Mutations in a minibinder against PncC

The target was the nicotinamide-nucleotide amidohydrolase PncC from Alphaproteobacteria.

Target sequence: MNTNTELAKKVVDKLNNLKIMLTSAESCTGGQVASTIINVPGSSKIFDRGFVTYHDNSKIEILRVPEELITSYGAVSKEVAIAMAEGALSISNASISVSCTGIAGPSGGTQIKPVGLVYIALIYKQKKINIKKNFGNIGRSLIRELTTKSILKLILDS

Starting binder sequence: QDEDDEDEIDRLIAKKLREARRGGIREIVLVDGDDDGNDVIYVYVDSLDEEDEEALRRMIRRIFRNLQ

The predicted pose of the binder on its target:
């Protein structure tokens, strides 16, 4: 039984027990990770802030993602997802950060980077985890929802 | 998954951690499924001692199992 609401309740409980604060850096999910977590009563104990950096310039200006990473690897890349999580962590009062950048579609995909490609990052203590997900061309809303789910699961598994 | 699958996954993770430590590489790459278009885990660590390694193995196994 793993609705995003149920996963978010578990995330809030886990992070409250650990007494640590979370920050998020979202692109393709448009704030859905933050919104899903904040919907849980008591989330203010563990949620510091969320960043929605949808356009490339906002990643650079707000999260301090090096522009060279975007020009070299594209905004939808392992390197940019990690840099987004690093930026969110450095600008916030959180101890754990998560990020996502991807192609929810229906347009914007290529053969090499198709619709459904999403990079997720998590940084906690001395560890940086990146997950490359290939959801497939399953619809914009579902890709965004499954990205949110993957992030919630990653927090629980870390 | 059953006991044989867990043993195989544990051996793969242990092998990748030994390779990372021996070669000075701080990146662990795990691929779920075939080589094309599958989910991939990249794990970056600054340092790895024996107690941290066991905790890291458990974490990677949980993440790997939940990729579906």
């Amino acid at each position: 039984m793993n609705t995003n609401t149920e996963l978010a309740k578990k995330v809030v409980d886990k992070l409250n027990n650990l007494k640590i604060m979370l920050t998020s850096a979202e692109s393709c999910t448009g704030g859905q990770v933050a919104s899903t977590i904040i919907n849980v009563p008591g989330s203010s104990k563990i949620f510091d802030r969320g960043f929605v950096t949808y356009h490339d310039n906002s990643k650079i200006e707000i999260l301090r993602v090096p522009e060279e990473l975007i020009t070299s690897y594209g905004a939808v890349s392992k390197e940019v997802a990690i840099a987004m999580a690093e930026g969110a962590l450095s600008i916030s009062n959180a101890s754990i950060s998560v990020s996502c950048t991807g192609i929810a579609g229906p347009s914007g995909g290529t053969q090499i980077k198709p619709v459904g490609l999403v990079y997720i990052a998590l940084i906690y203590k001395q560890k940086k985890i990146n997950i490359k997900k290939n959801f497939g061309n399953i619809g914009r809303s579902l890709i965004r929802e499954l990205t949110t789910k993957s992030i919630l699961k990653l927090i629980l598994d870390s | 998954q059953d006991e044989d699958d867990e043993d195989e996954i544990d051996r793969l993770i242990a092998k990748k951690l030994r390779e990372a430590r021996r070669g000075g590489i701080r990146e662990i790459v795990l691929v779920d499924g075939d080589d094309d278009g599958n989910d991939v885990i990249y794990v970056y660590v600054d340092s790895l001692d024996e107690e941290d390694e066991e905790a890291l193995r458990r974490m990677i196994r949980r993440i790997f199992r939940n990729l579906q």

Every structure and outcome described here came from a model's prediction, and none from an experiment.

The first candidate carried I41L, in the binder's second strand, where Ile41 only grazed the target's Ile129, Asn130 and Ile131. Predicted binding was much stronger, and this candidate became the template for further mutations. Leu41 brushed the same residues, while the binder's Ile63 gained contact with the target's Asp157. The contacts hardly explained so large a gain, though leucine's shape may have fitted better.

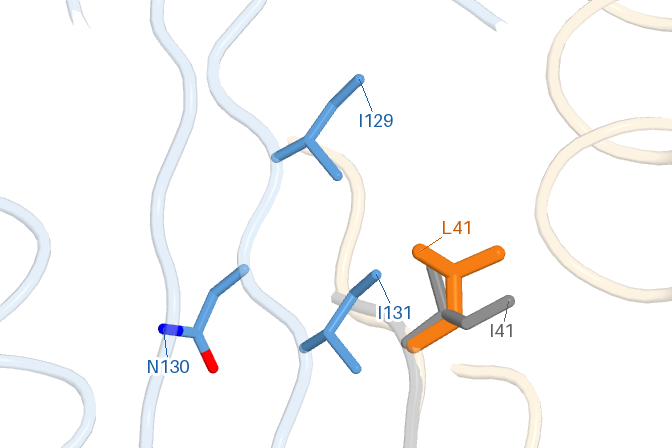
I41L beside target Ile129, Asn130 and Ile131, with the old side chain gray, the new one orange and target residues blue. Only one of the repeated predictions is pictured each time, with dashes for its possible hydrogen bonds; the description keeps to bonds found in a majority of the models.

N66D altered the binder's second helix, where Asn66 lay against the target's Asp157, hydrogen-bonded to it and made a backbone hydrogen bond to target Lys153. Predicted affinity was essentially unchanged, so the template stayed. Asp66 lost those contacts and put a negative charge near Asp157, which suggested that the asparagine's bonds had contributed little.

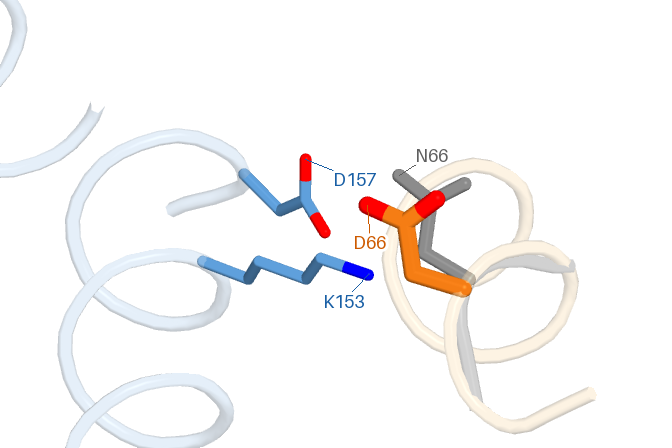
N66D with target Lys153 and Asp157.

Y44A replaced a second-strand tyrosine that hydrogen-bonded to the target's Lys78, rested on its Ile82 and Lys128, and paired with the Lys128 backbone. Predicted binding was weaker, and the mutation was dropped. Ala44 kept only the backbone bond, so the loss probably came from uncovering the surface beneath the tyrosine side chain.

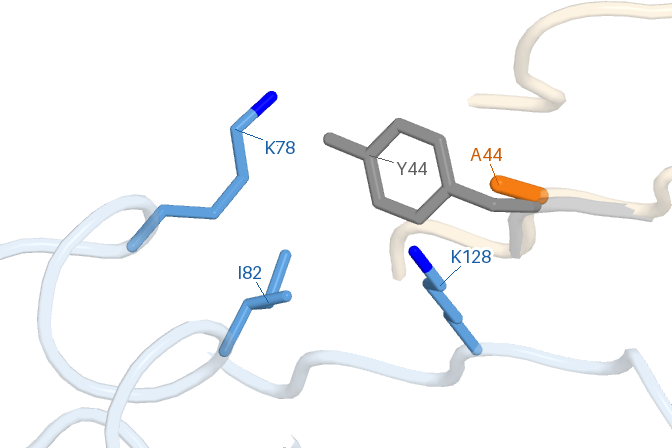
Y44A with target Lys78, Ile82 and Lys128.

L41F/I63V changed both Leu41, in light contact with target residues Ile129 to Ile131, and Ile63, which leaned from the second helix onto the target's Leu154 and Asp157. Predicted affinity fell sharply, and the template was retained. The binder could no longer be placed with confidence. Phenylalanine may have been too bulky or valine too short, but the effects could not be separated.

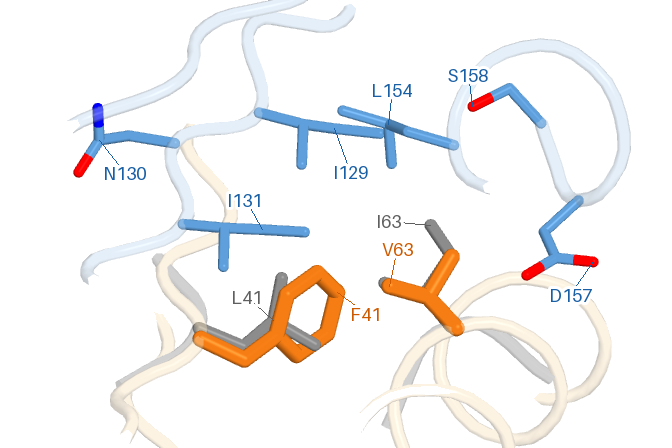
L41F/I63V with target Ile129, Asn130, Ile131, Leu154, Asp157 and Ser158.

Next came Y42W/D46P. In the binder's strand, Tyr42 touched the target's Lys78 and Asn130 and paired with the Asn130 backbone; in the following loop, Asp46 touched target Gln126 and shared a backbone hydrogen bond with it. This candidate was expected to be a stronger binder and became the template. Trp42 kept the tyrosine's contacts and also reached target Ile82 and Lys128, while Pro46, lacking an amide hydrogen, touched Gln126 without the bond. The binder's Tyr44 let go of Lys78 and Ile82, and its Met59 left target Lys127. The broader indole ring plausibly helped, although proline may also have stiffened the loop.

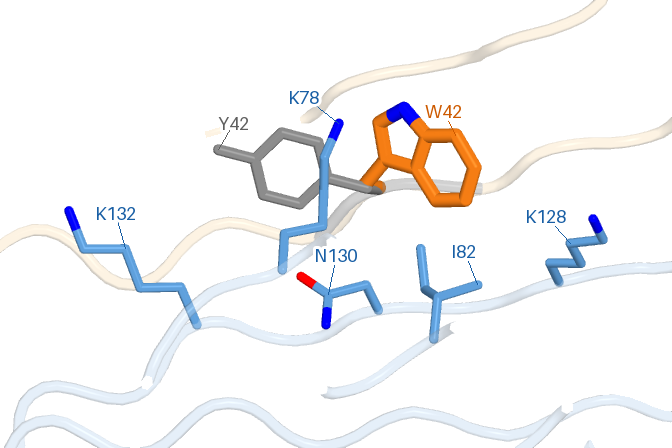
Y42W with target Lys78, Ile82, Lys128, Asn130 and Lys132.

Q68E changed the binder's C-terminal glutamine, which had no lasting contact with the target. Predicted binding held about level, and the mutation was not kept. Glu68 made a backbone hydrogen bond to target Lys153, and binder Asn66 settled against target Asp157, but these contacts apparently added little.

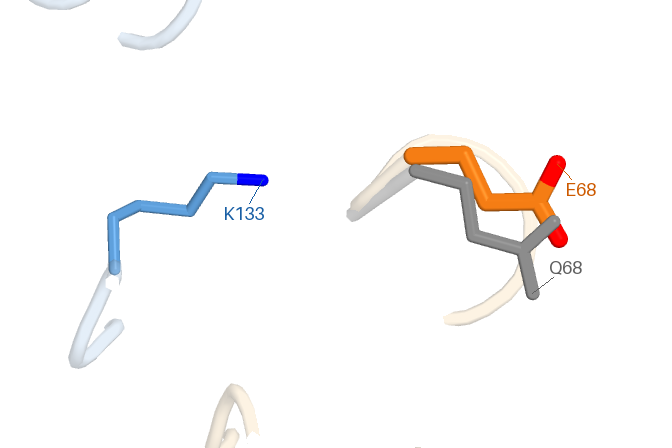
Q68E with target Lys133.

W42Q/P46L replaced the tryptophan spanning the target's Lys78, Ile82, Lys128 and Asn130, along with the proline beside its Gln126. The result was expected to be a much weaker binder and was set aside. Gln42 held only the backbone bond to Asn130, and the binder's Val45 and Glu51 lost target Lys127. Leu46 restored the backbone bond to Gln126, and binder Tyr44 and Met59 regained Ile82 and Lys127, respectively. Losing the large ring was a likely cause, though losing proline could have contributed.

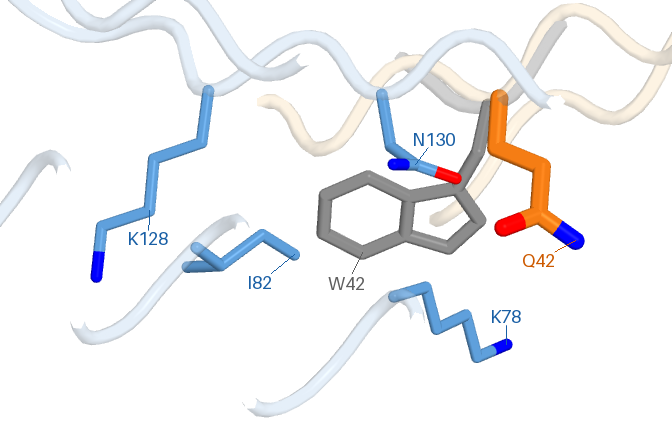
W42Q with target Lys78, Ile82, Lys128 and Asn130.

D39E/L41E put two glutamates in the second strand. Asp39 had lain against the target's Lys133 in a salt bridge and bonded to its Asn134 backbone, while Leu41 had skimmed its Ile129 to Ile131. Predicted binding was far weaker, and neither mutation was kept. No reliable pose emerged; a charge at position 41, near two target isoleucines, may have been costly to bury.

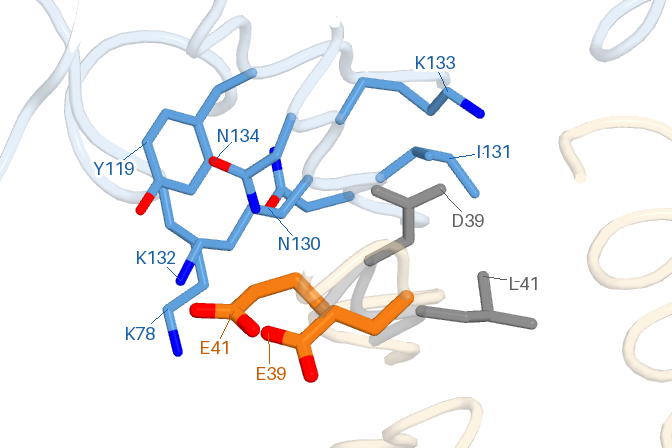
D39E/L41E with target Lys78, Tyr119 and Asn130 through Asn134.

D39E/Q68I again lengthened the aspartate that held target Lys133 and Asn134, this time also replacing the unengaged terminal glutamine. Predicted affinity hardly moved, and the template stood. Glu39 formed a salt bridge with target Lys78 instead, and Ile68 grazed target Ile131. The binder's Gly37 and Asn38 lost their bonds to Asn134, but new contacts, including a bond from Asn38 to target Lys132, may have compensated. Tolerance of D39E here pointed to L41E as the likelier problem in the previous candidate.

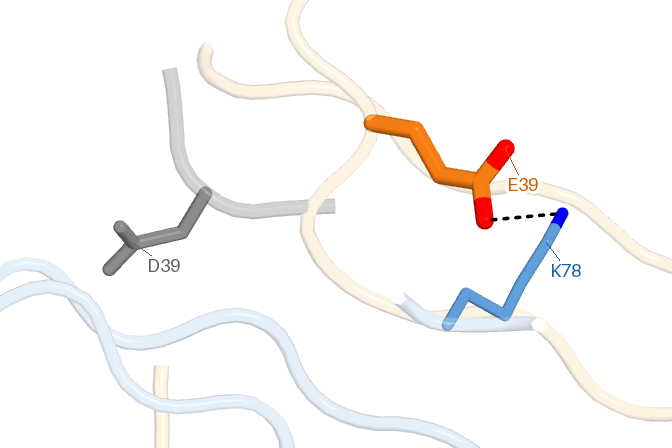
D39E with target Lys78, the old binder laid onto the new pose.

In Y44G/R61K, the tyrosine replaced had touched target Lys128 and paired with its backbone, whereas Arg61 in the second helix had no regular target partner. Predicted affinity fell, so the pair was discarded. Gly44 kept only the backbone bond, Lys61 remained unengaged, and binder Glu51 lost its salt bridge to target Lys127. Together with Y44A, this implicated the missing tyrosine side chain, perhaps compounded by glycine's flexibility in a strand.

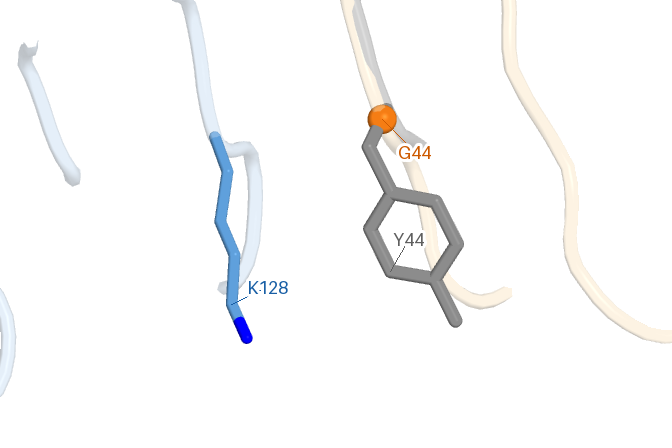
Y44G with target Lys128.

L67I changed a second-helix leucine that contacted the target's Ile131 and made a backbone hydrogen bond to its Lys133. Predicted binding was much the same, leaving the template in place. Ile67 preserved both interactions, suggesting that either branched hydrophobic side chain would serve.

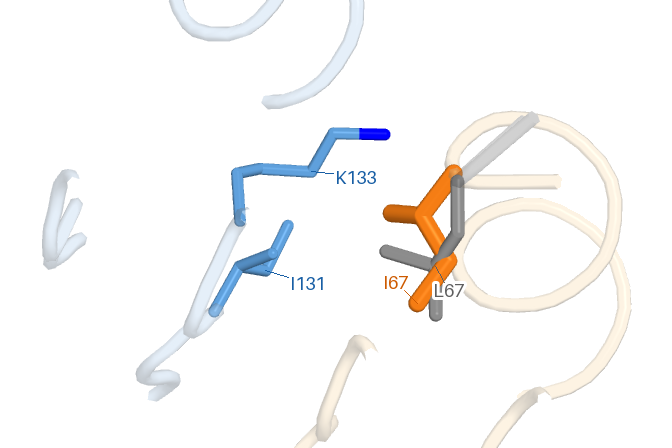
L67I with target Ile131 and Lys133.

G37D/N66D replaced loop residue Gly37, whose backbone bonded to target Asn134, and Asn66, which bonded to target Asp157. Predicted affinity rose, and both mutations entered the template. Asp37 kept the backbone bond, while Asp66 rested against target Lys153 despite the nearby negative charge of Asp157. Binder Leu67 shifted from target Ile131 to Lys133, and binder Ile63 left Asp157. Extra negative charge may have suited this lysine-rich surface. Since N66D alone had been neutral on an earlier template, G37D or the combination probably mattered.

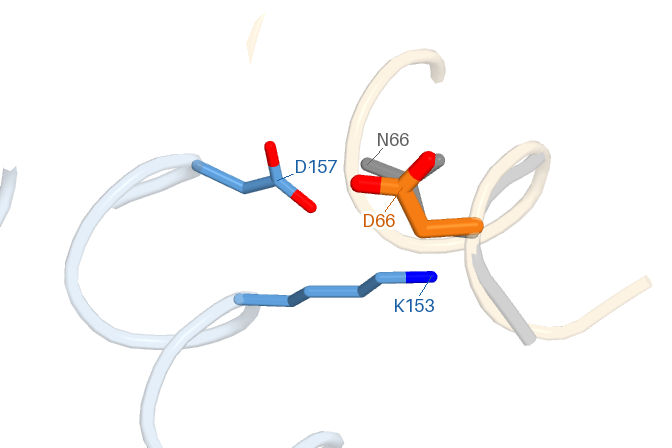
N66D with target Lys153 and Asp157.

V45D placed an acid in the loop after the second strand, where Val45 touched target Lys127. No appreciable change in predicted binding followed, and valine was retained. Asp45 touched the same lysine without forming a salt bridge, so merely neighboring an opposite charge seemed insufficient.

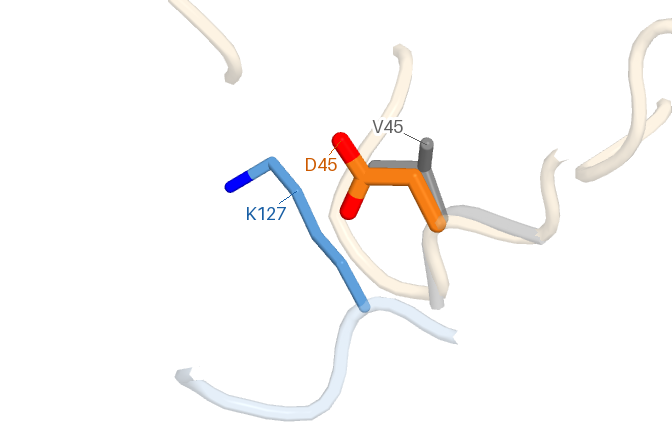
V45D with target Lys127.

W42F/Y44F exchanged both aromatics of the second strand: Trp42, covering target Lys78, Ile82, Lys128 and Asn130, and Tyr44, lying on Lys128. The candidate was expected to be a weaker binder and was not adopted. Both backbone bonds survived and Phe44 still touched Lys128, but Phe42 reached neither Ile82 nor Lys128. The smaller ring at 42 was the likelier cause, although the lost hydroxyl at 44 was not tested separately.

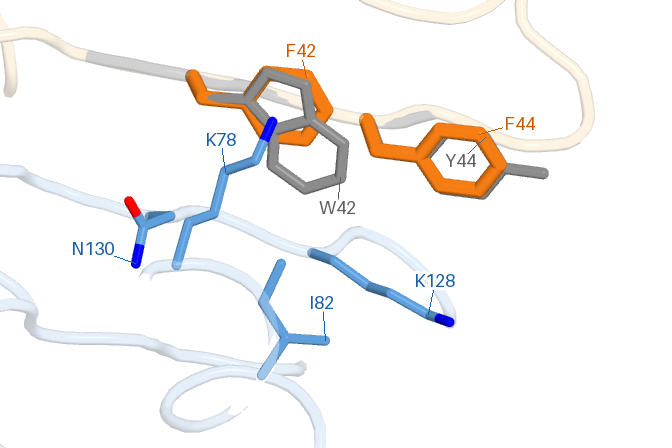
W42F/Y44F with target Lys78, Ile82, Lys128 and Asn130.

R57V replaced a second-helix arginine with no persistent target contact. Predicted affinity stayed about where it was, as did the template. Val57 was equally unengaged, which probably explained the tolerance. Nearby shifts, such as binder Leu56 gaining target Lys127 and binder Met59 losing target Ile129, had no evident net effect.

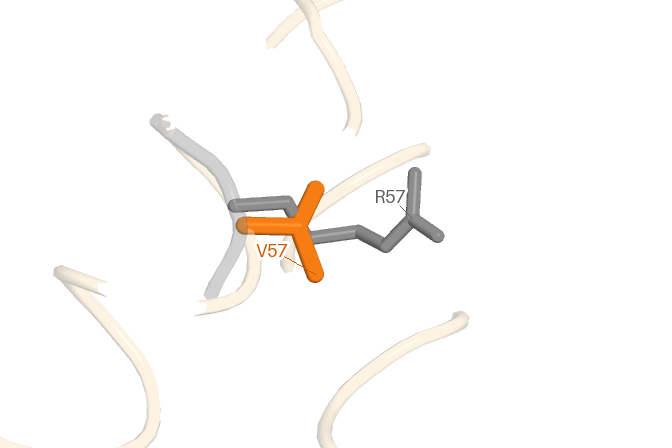
R57V, with no target residue close enough to be drawn.

I9R/Y44E changed Ile9, a first-helix residue without a steady target partner, and Tyr44, which lay on target Lys128. Predicted binding was weaker, and the candidate was passed over. Arg9 found no partner either, and Glu44 kept both the contact and the backbone bond with Lys128. However, binder Trp42 moved from target Ile82 and Lys128 to Tyr119 and Lys132, and binder Val43 lost target Ile129, although binder Glu27 gained a salt bridge to target Lys78. Tyr44 may have helped position the tryptophan, or Arg9 may have disturbed the binder's fold.

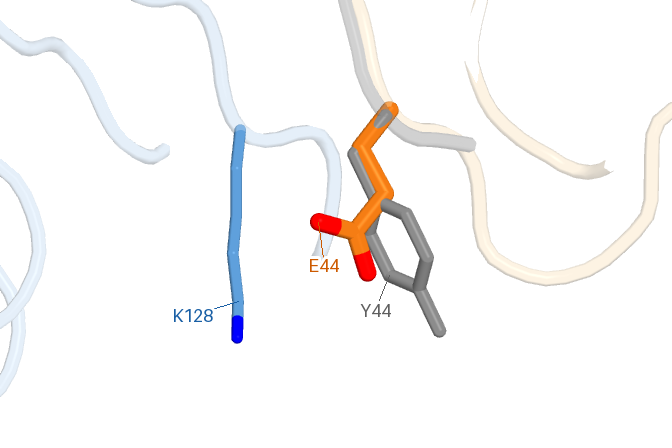
Y44E with target Lys128.

The best design overall carried G37D/I41L/Y42W/D46P/N66D. Its interface was modelled with confidence, and it was expected to be a much stronger binder than the starting design.

Final binder sequence: QDEDDEDEIDRLIAKKLREARRGGIREIVLVDGDDDDNDVLWVYVPSLDEEDEEALRRMIRRIFRDLQ

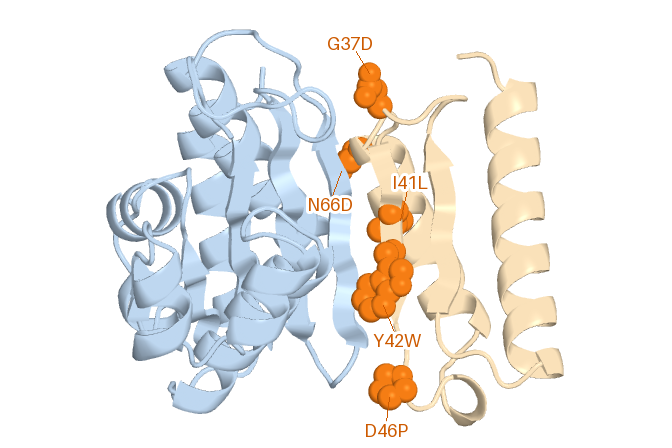
The final complex, with the target pale blue, the binder pale orange and side chains that differ from the start as orange spheres.

Overall, the predictions favored a binder strand running along the target's strand, with backbone bonds from binder positions 40, 42 and 44 to target Lys132, Asn130 and Lys128. On that strand they preferred leucine at 41, the only gain traced to a single mutation, a tryptophan at 42 broad enough to reach target Ile82 and Lys128, and tyrosine at 44. Proline at 46 and aspartates at 37 and 66 were favored as parts of paired mutations. The binder's acidic Asp39 and Glu51 met target Lys133 and Lys127, while its hydrophobic Met59 and Ile63 covered target Ile129 and Leu154.

The predictions were indifferent to the mutations tried at binder positions 45, 57, 67 and 68. They disfavored alanine at 44 and, on the less certain evidence of paired mutations, glycine or glutamate at 44, phenylalanine or glutamate at 41, and glutamine or phenylalanine in place of the tryptophan at 42.